# Substitutions in a minibinder against an IS110-like transposase domain

Target sequence: MKDQEEKAMKEVSIIGVDLAKQVFQLHGATAGGEVVFRKGLSRKQFLASMQMHPGCFVAMDACATAHHRARTLAAIGHEVRLIAPKFVKPYLKNQKNDMADAEAIAEAASRPTMRFVEVKTPEQQGLGMIFRLRELLVGQRTQTINALRGHLAEFGLVAAKGRENVDKLRAALEPVSQPL

Starting binder sequence: GIEELAEQIVEKAREIQKAGIDSEELAALTMEIIIKTHERNLTDSQVTELVDELMDEAEDLSPELIEFLVIIIELGKILSKEEIDELKEFVFN

Co-folded model of the target and the binder:
């Protein structure tokens, strides 16, 4: 039984992974699409299990931790591709379960014309998030300043300080993630 | 260790989500996580362990907030002290 499992893993061409909240579902298939294994793993078991697999093609849907998981798997020798959920949907069967989702991911990834999401570095993901965070802060500070201006107008205390912050924002939009 | 850090992160994130996301509180949490993660000098496997522990604790957090937390943890791992100081200046000034 163990020997058959090890032999079957050597023939695995693609592993579809559904990154579910509690249990990751894995669907291993041959190059021809034949099922080799189906397995549920906890998040903590996933990395160790994938370290035991020979480097292979791994496909996952692009969800909250997908870019992190993809970078981790690539570091241990797998070729990882991410698929937007909208491109997985046509391959879903009538059953609504995580194992069927993993199979759909593997099938979608096997198509020669599949358009994969590029796996991003933490800097690439972070650029947009840091910029958005800065914009929220500028908006909040503007709202706070406007509220204070209504209260402090009789004292003439607040200046138009917002222009300086705009200049700093403009400079900070230059490629922070590139030199890192 | 790692479990304790994950619990601290999720507790603060949960408070922010409950109260309605305040941009100053979120920015403060962001820099705190980046700095604490950097100071821990985590290995790559320990970063994955932190992410996994965070997911175990974070059942009530939105997927968008979880993705954000994962990214800023990873930034704390890879950024230098100088880059973190520059990031703090960008975020708050």
């Amino acid at each position: 039984m163990k020997d058959q499992e090890e032999k079957a893993m050597k023939e695995v061409s693609i592993i579809g992974v559904d990154l579910a909240k509690q249990v990751f579902q894995l669907h291993g298939a041959t190059a021809g699409g034949e099922v080799v294994f189906r397995k549920g793993l906890s998040r903590k078991q996933f990395l160790a299990s994938m370290q035991m697999h020979p480097g292979c093609f791994v496909a996952m849907d692009a969800c909250a931790t997908a870019h992190h998981r993809a970078r981790t798997l690539a570091a241990i020798g797998h070729e990882v591709r991410l698929i937007a959920p909208k491109f997985v949907k046509p391959y879903l069967k009538n059953q609504k379960n995580d194992m069927a989702d993993a199979e759909a991911i593997a099938e979608a990834a096997s198509r020669p014309t599949m358009r994969f999401v590029e796996v991003k570095t933490p800097e690439q993901q972070g650029l947009g998030m840091i910029f958005r965070l800065r914009e929220l802060l500028v908006g909040q500070r503007t709202q706070t300043i406007n509220a204070l201006r209504g209260h402090l107008a009789e004292f003439g205390l607040v200046a138009a300080k917002g222009r300086e912050n705009v200049d700093k924002l403009r400079a900070a939009l230059e490629p922070v993630s590139q030199p890192l | 260790g790692i479990e304790e850090l994950a619990e601290q992160i999720v507790e603060k994130a949960r408070e922010i989500q409950k109260a309605g996301i305040d941009s100053e509180e979120l920015a403060a949490l962001t820099m705190e996580i980046i700095i604490k993660t950097h100071e821990r000098n985590l290995t790559d496997s320990q970063v994955t362990e932190l992410v996994d522990e965070l997911m175990d604790e974070a059942e009530d957090l939105s997927p968008e907030l979880i993705e954000f937390l994962v990214i800023i943890i990873e930034l704390g791992k890879i950024l230098s002290k100088e880059e973190i100081d520059e990031l703090k200046e960008f975020v708050f000034n």

The target was a transposase IS110-like N-terminal domain-containing protein from Pseudomonadota, possibly a single domain of it, and the binder was a helical protein of 93 residues. Each effect came from comparing modelled interfaces, so structures and outcomes alike were computed rather than measured.

The site had two largely helical parts. A polar, basic patch, including target Arg43, Lys44, His68, Arg69 and Arg71, faced binder helices 3 and 4. The target stretch from Pro122 to Gln140 presented the nonpolar side chains of Met129, Ile130, Leu133 and Leu137 to binder helices 2, 4 and 5. Each mutant was built on and compared with the current lead, initially the starting design.

## Glu83Asp

Binder Glu83, in helix 5, had no stable contact with the target. Shortening it to aspartate was predicted to be tolerated, and the lead was unchanged. Asp83 likewise made no lasting contact, while binder Glu67 lost its packing against target Met129. Keeping the same charge at a position outside the contact surface probably changed little.

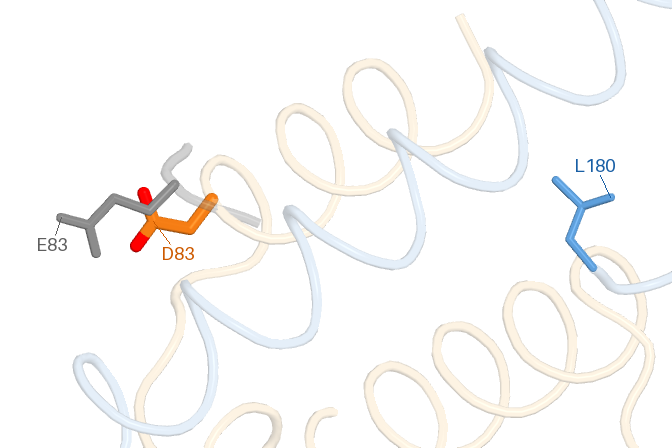
Glu83Asp with target Leu180, showing the old side chain in gray, the new one in orange and the target in blue. In every panel, a dashed line is a polar contact in that particular model; a bond that most other predictions lack is treated as absent in the text.

## Val91Trp

Tryptophan replaced binder Val91, a helix 5 residue that grazed target Ile130, Arg134 and Leu137. The substitution was predicted to be damaging and was dropped. The mutant could not be placed reliably on the target, so its contacts were unknown. The indole ring may have been too large for the space that valine occupied.

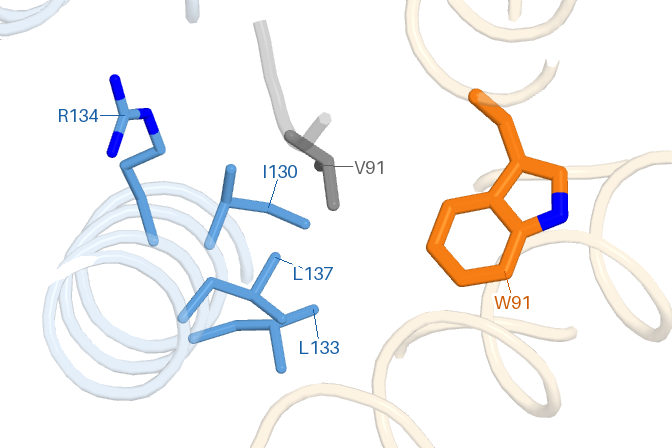
Val91Trp overlaid on the lead's pose, with target Ile130, Leu133, Arg134 and Leu137.

## Phe92Glu

Binder Phe92, near the end of helix 5 and in marginal contact with target Arg141, was changed to glutamate. A damaging effect was predicted, and phenylalanine was retained. No dependable model of the complex emerged. Although glutamate can pair with arginine, the aromatic ring may have provided nonpolar surface that this end of the helix needed.

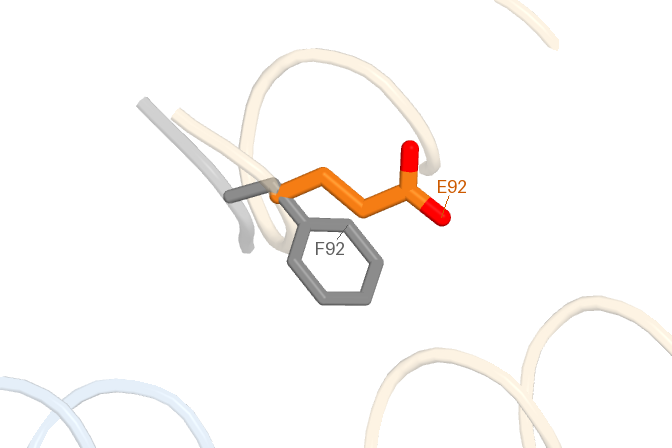
Phe92Glu, with no target residue near enough to be drawn.

## Asp56Trp

In helix 3, binder Asp56 formed salt bridges with target Arg43 and Lys44. Tryptophan at this position was predicted to be damaging and was not adopted. The binding arrangement became uncertain. A bulky neutral ring cannot form those salt bridges, so lost charge pairing, crowding or both were plausible causes.

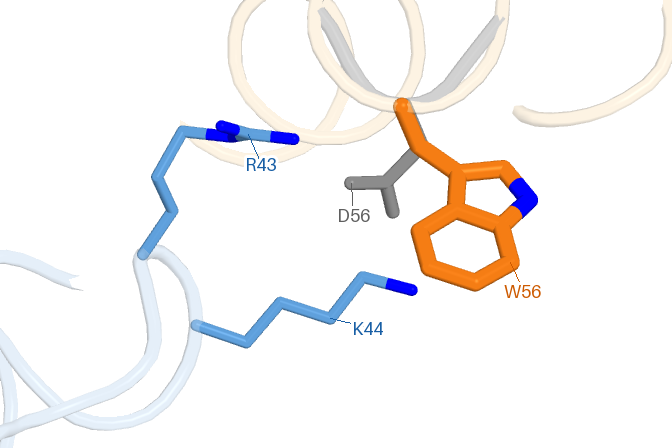
Asp56Trp overlaid on the lead's pose, with target Arg43 and Lys44.

## Thr48His

This mutant placed histidine at binder Thr48, which hydrogen-bonded from helix 3 to target His68. It was predicted to be tolerated, leaving the starting design as the current lead. His48 kept the hydrogen bond and added packing against target Leu47 and Thr72. The larger side chain apparently fitted, but its extra contacts brought no clear benefit in this comparison.

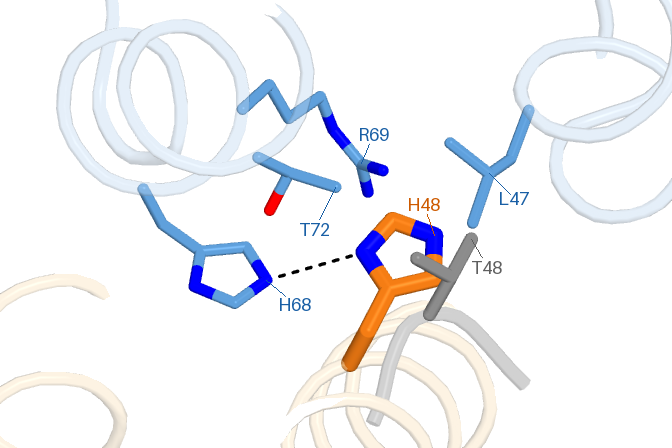
Thr48His with target Leu47, His68, Arg69 and Thr72.

## Glu83Lys

The charge of binder Glu83, which lacked a consistent partner on the target, was reversed with lysine. This was predicted to be strongly advantageous, and the mutant became the current lead. Lys83 had no consistent partner either, although binder Phe92 now packed against target Leu137. The contacts did not readily explain so large a gain. Since aspartate had been neutral here, an indirect effect of charge, perhaps on the seating of helix 5, was one possibility.

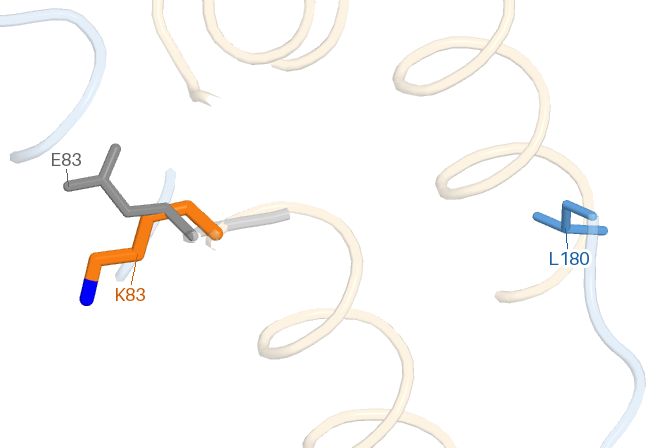
Glu83Lys with target Leu180.

## Val91Ser

Binder Val91, still in light contact with target Ile130, Arg134 and Leu137, was replaced by serine. The predicted effect was severely damaging, and valine stayed. Modelling gave no trustworthy placement of the binder. With both a small polar residue and a large aromatic one disfavored, the position appeared to need a compact nonpolar side chain, however slight its contacts looked.

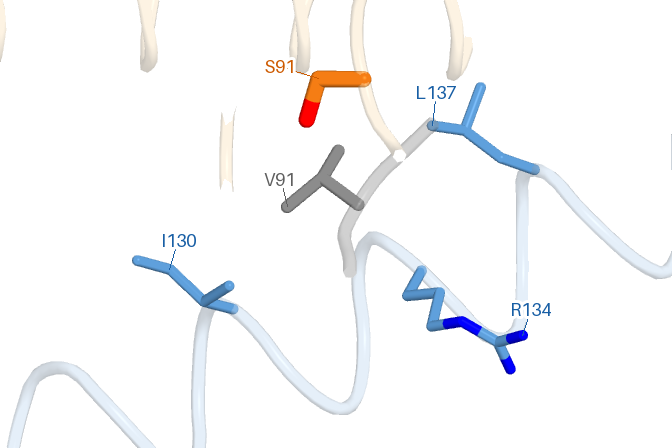
Val91Ser overlaid on the lead's pose, with target Ile130, Arg134 and Leu137.

## Ile34Leu

Binder Ile34, in helix 2, made no persistent contact with the target. Its isomer leucine was predicted to be tolerated and was not carried forward. Leu34 brushed target Ile130, against which binder Thr30 and Ile72 now also packed. Binder Leu87 reached target Leu127, while binder Glu67 lost a hydrogen bond to target Gln125. Conserving size and nonpolar character probably allowed a minor repacking with no net effect.

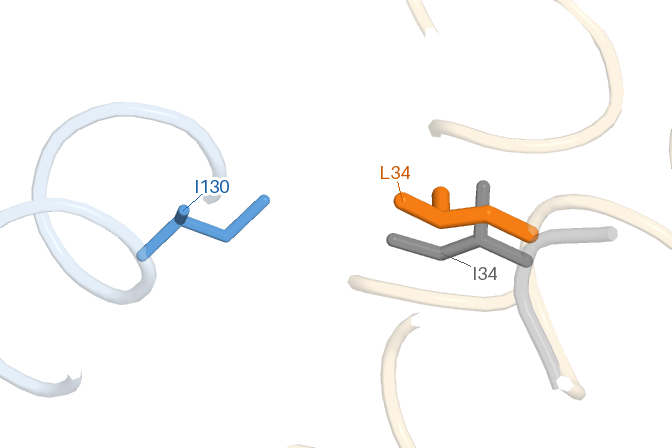
Ile34Leu with target Ile130.

## Asp56Glu and Ile78Val

Glutamate replaced binder Asp56, which formed a salt bridge with target Arg43, and valine replaced binder Ile78, which packed from helix 4 against target Pro122 and Glu123. Together they were predicted to be neutral, so the lead stood. Both new residues preserved those interactions, which probably accounted for the tolerance. Elsewhere, binder Thr48 gained contact with target Leu47, binder Ile66 lost target Ala64, and binder Glu67 lost target Gln125 and Met129.

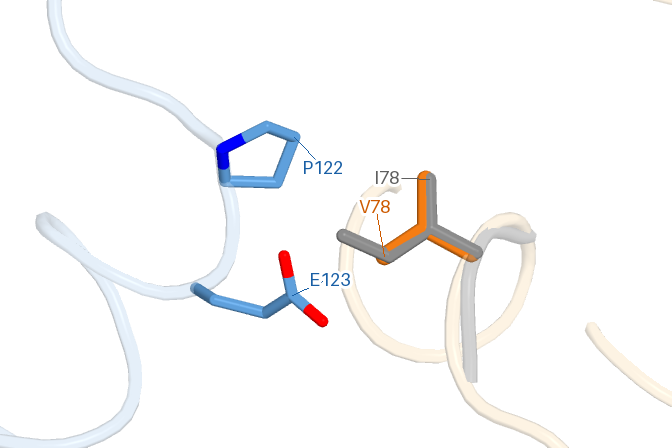
Ile78Val with target Pro122 and Glu123, with the earlier binder overlaid on the mutant's pose.

## Glu67Ala

Binder Glu67, in helix 4, lay against target Ala64 and Met129 and hydrogen-bonded to target Gln125. Truncation to alanine was predicted to be tolerated, without displacing the lead. Ala67 only skimmed target Ala64 and Thr65, and binder Thr48, Met55 and Ile66 lost contacts in the same region. Binder Thr30 and Leu87 gained packing against target Ile130 and Leu127, respectively. Either these gains offset the losses, or the glutamate contributed less than its contacts suggested.

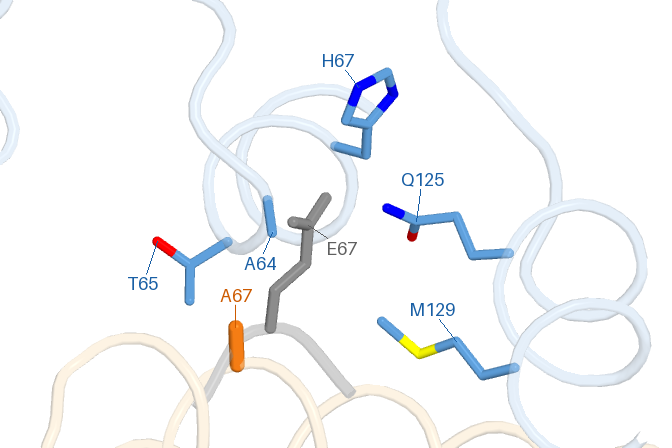
Glu67Ala with target Ala64, Thr65, His67, Gln125 and Met129.

## Met55His and Lys88Phe

Binder Met55, which rested against target Arg43 and Thr65 from helix 3, became histidine, while binder Lys88, a helix 5 residue with no stable target contact, became phenylalanine. The pair was predicted to be damaging and was discarded. His55 retained Arg43 but not Thr65, and Phe88 found no partner. Binder Ile66 and Glu67 also lost contacts, although binder Leu87 gained target Leu127. A rigid ring may have fitted less well than flexible methionine, but neither substitution was tested alone.

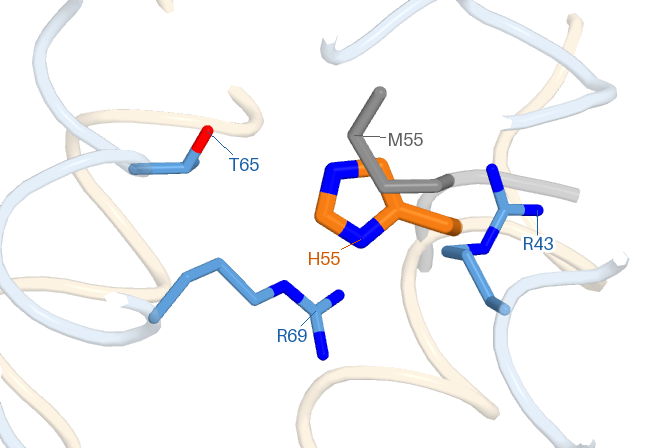
Met55His with target Arg43, Thr65 and Arg69.

## Glu74Gly

From helix 4, binder Glu74 formed a salt bridge with target Arg71, hydrogen-bonded to target His68 and packed against both His68 and target Pro122. Its replacement by glycine was predicted to be severely damaging and was rejected. No reliable bound arrangement was obtained. Glycine removed a side chain that linked both parts of the site and, being a poor helix former, may also have loosened helix 4.

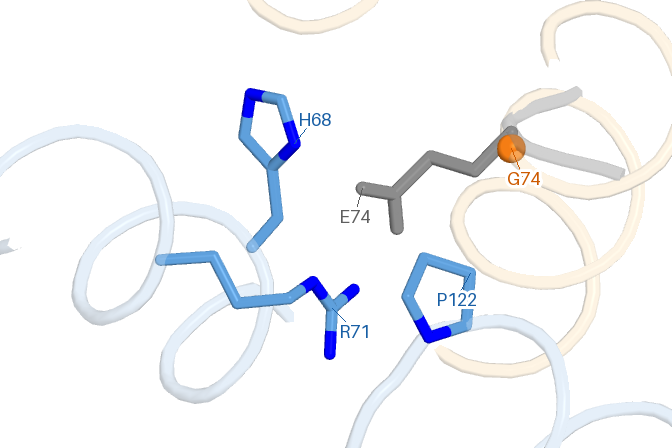
Glu74Gly overlaid on the lead's pose, with target His68, Arg71 and Pro122.

## Ile72Ala

Alanine was substituted for binder Ile72, a helix 4 residue without sustained target contact. The prediction was strongly advantageous, and this mutant, which also carried Lys83, became the current lead. Ala72 only lightly touched target Met129, but binder Thr30, Phe68 and Phe90 gained packing against target Met129, Leu133 and Ile130, respectively. Binder Ala27 lost target Leu133, and binder Glu67 lost target Gln125 and Met129. The smaller side chain may have let the surrounding residues settle more closely around the target's nonpolar helix face.

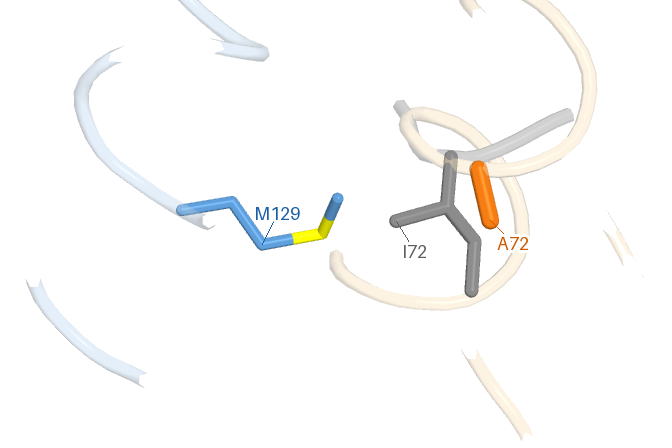
Ile72Ala with target Met129.

## Thr48His and Pro63Glu

Histidine again replaced binder Thr48, the hydrogen-bond partner of target His68, now alongside glutamate in place of binder Pro63, which grazed target Ala64 from the start of helix 4. The combination was predicted to be advantageous, and both substitutions entered the current lead. His48 kept the hydrogen bond and packed against target Leu47 and Thr72, while Glu63 hydrogen-bonded to the backbone of target Ala64. The earlier neutral result for Thr48His suggested a role for this new bond. However, the background had changed and Pro63Glu was not tested alone, so the gain could be assigned only to the pair.

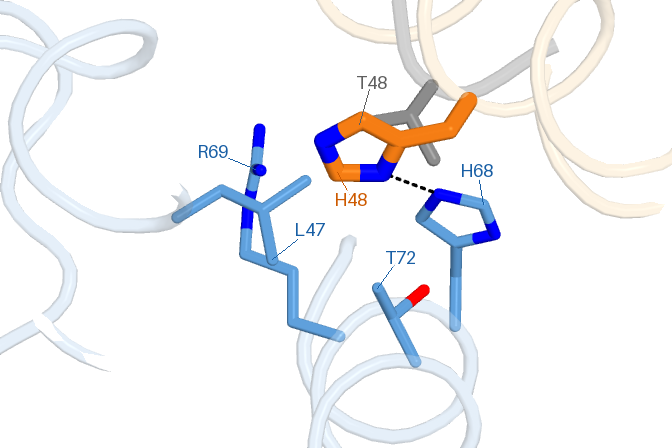
Thr48His in the double mutant, with target Leu47, His68, Arg69 and Thr72.

## Met55Glu and Ala72Phe

Binder Met55, packed against target Arg43 and Thr65, was changed to glutamate, and binder Ala72, just touching target Met129, to phenylalanine. This mutant was predicted to be damaging and was set aside. Glu55 formed salt bridges with target Arg43 and Arg69 but lost Thr65. Phe72 packed against target Met129 and Ile130, while binder Thr30 lost Met129. Renewed bulk at position 72 or the loss of methionine packing may have outweighed the added contacts; the two could not be separated.

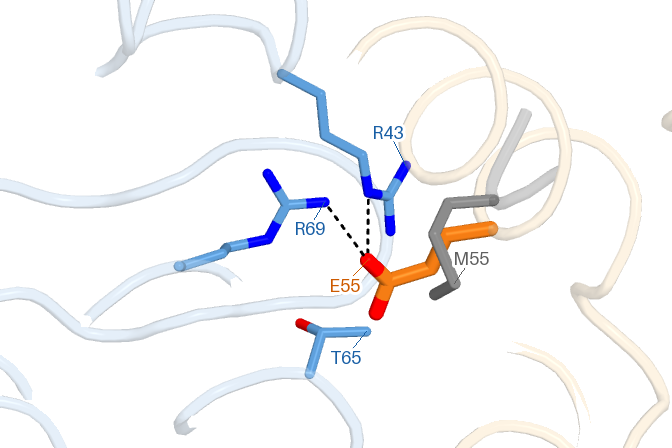
Met55Glu with target Arg43, Thr65 and Arg69.

## Glu67Asp and Phe90Ser

In the current lead, binder Glu67 touched target Ala64 and formed a salt bridge with target Arg132. Binder Phe90, in helix 5, packed against target Ile130, Phe131 and Arg134, with a backbone hydrogen bond to Arg134. Changing them to aspartate and serine, respectively, was predicted to be damaging, and neither change was kept. Asp67 lost the salt bridge, Ser90 made only glancing contacts, and binder Glu59 and Glu63 lost hydrogen bonds to the target. Loss of the aromatic ring seemed the likelier cause, since position 67 had earlier accepted alanine, but this was not isolated.

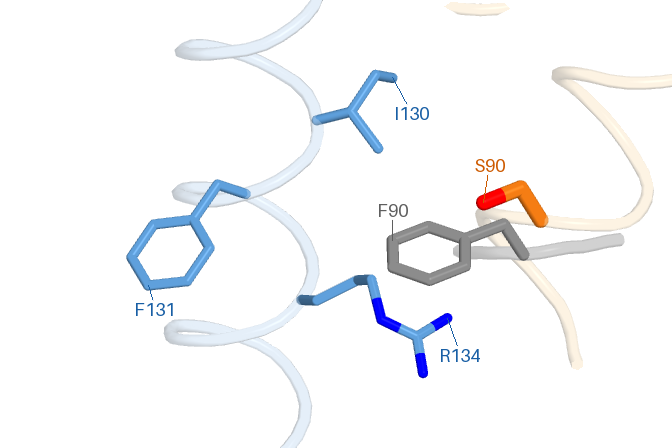
Phe90Ser with target Ile130, Phe131 and Arg134.

## Glu63Gln and Leu87Phe

Glutamine replaced binder Glu63, which hydrogen-bonded to the backbone of target Ala64, and phenylalanine replaced binder Leu87, which met target Ile130 from helix 5. No appreciable change was predicted, and the lead was retained. Gln63 kept the bond and also packed against Ala64, Phe87 remained on Ile130, and binder Val91 gained target Leu133. Position 63 therefore appeared able to make its bond without a negative charge, and position 87 seemed to have room for a larger nonpolar group.

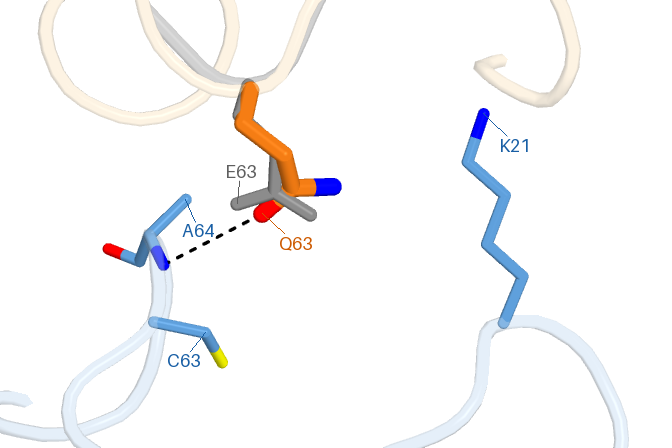
Glu63Gln with target Lys21, Cys63 and Ala64.

## Thr30Arg and Asp52Gln

Binder Thr30, lying against target Met129 and Leu133 from helix 2, became arginine. Binder Asp52, in helix 3, which packed against target Arg43 and formed a salt bridge with target Arg69, became glutamine. A severely damaging effect was predicted, and the mutant was not kept. Its position on the target could not be established. A long charged residue probably suited the nonpolar face poorly, and glutamine could not maintain the salt bridge; either or both may have been responsible.

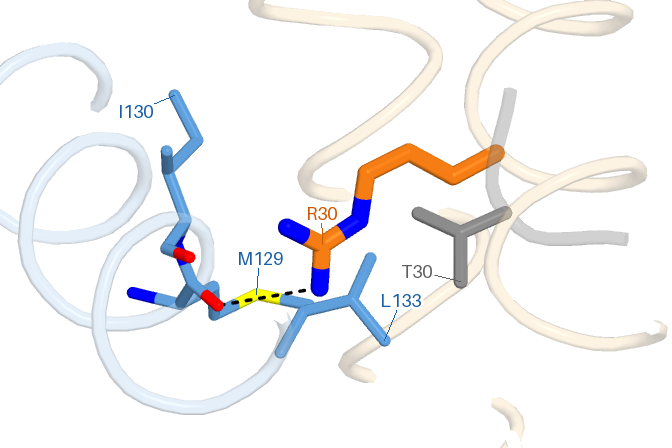
Thr30Arg with target Met129, Ile130 and Leu133.

## Final design and preferences of the target

The best design combined Thr48His, Pro63Glu, Ile72Ala and Glu83Lys. Together these were predicted to be strongly advantageous relative to the start, and the interface was modelled with confidence.

Final binder sequence: GIEELAEQIVEKAREIQKAGIDSEELAALTMEIIIKTHERNLTDSQVHELVDELMDEAEDLSEELIEFLVIAIELGKILSKEKIDELKEFVFN

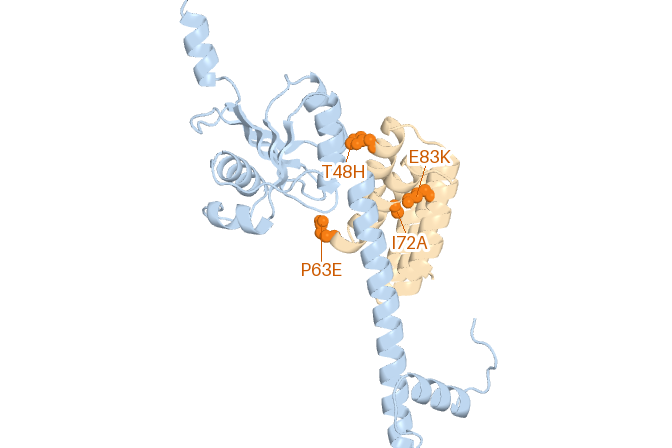
The final complex, with the target in pale blue, the binder in pale orange and the side chains that differ from the start as orange spheres.

At the basic patch, the predictions favored acidic binder residues: Glu74 against target His68 and Arg71, aspartate or glutamate at position 56 against target Arg43, and probably Asp52 against target Arg69. Alongside them, the preferred design had flexible Met55 against target Arg43 and Thr65, and combined His48 with a residue at position 63 able to hydrogen-bond to the backbone of target Ala64.

Along the target's nonpolar face, from Met129 to Leu137, the predictions favored hydrophobic side chains of matching size. Binder Leu26, Thr30, Phe68, Ile71, Leu87 and Phe90 supplied much of the packing, and single substitutions supported compact Val91, aromatic Phe92 and small Ala72. Lysine was preferred to an acid at binder position 83, for reasons the contacts did not reveal.

The predictions disfavored glycine at binder position 74, tryptophan at 56, tryptophan or serine at 91, and glutamate at 92. Paired substitutions cautioned, less conclusively, against arginine at 30, a neutral residue at 52, replacement of Met55, bulk at 72 and loss of the ring at 90. Added contacts alone did not ensure a better predicted interface, and the largest gains arose at positions with little or no direct contact with the target.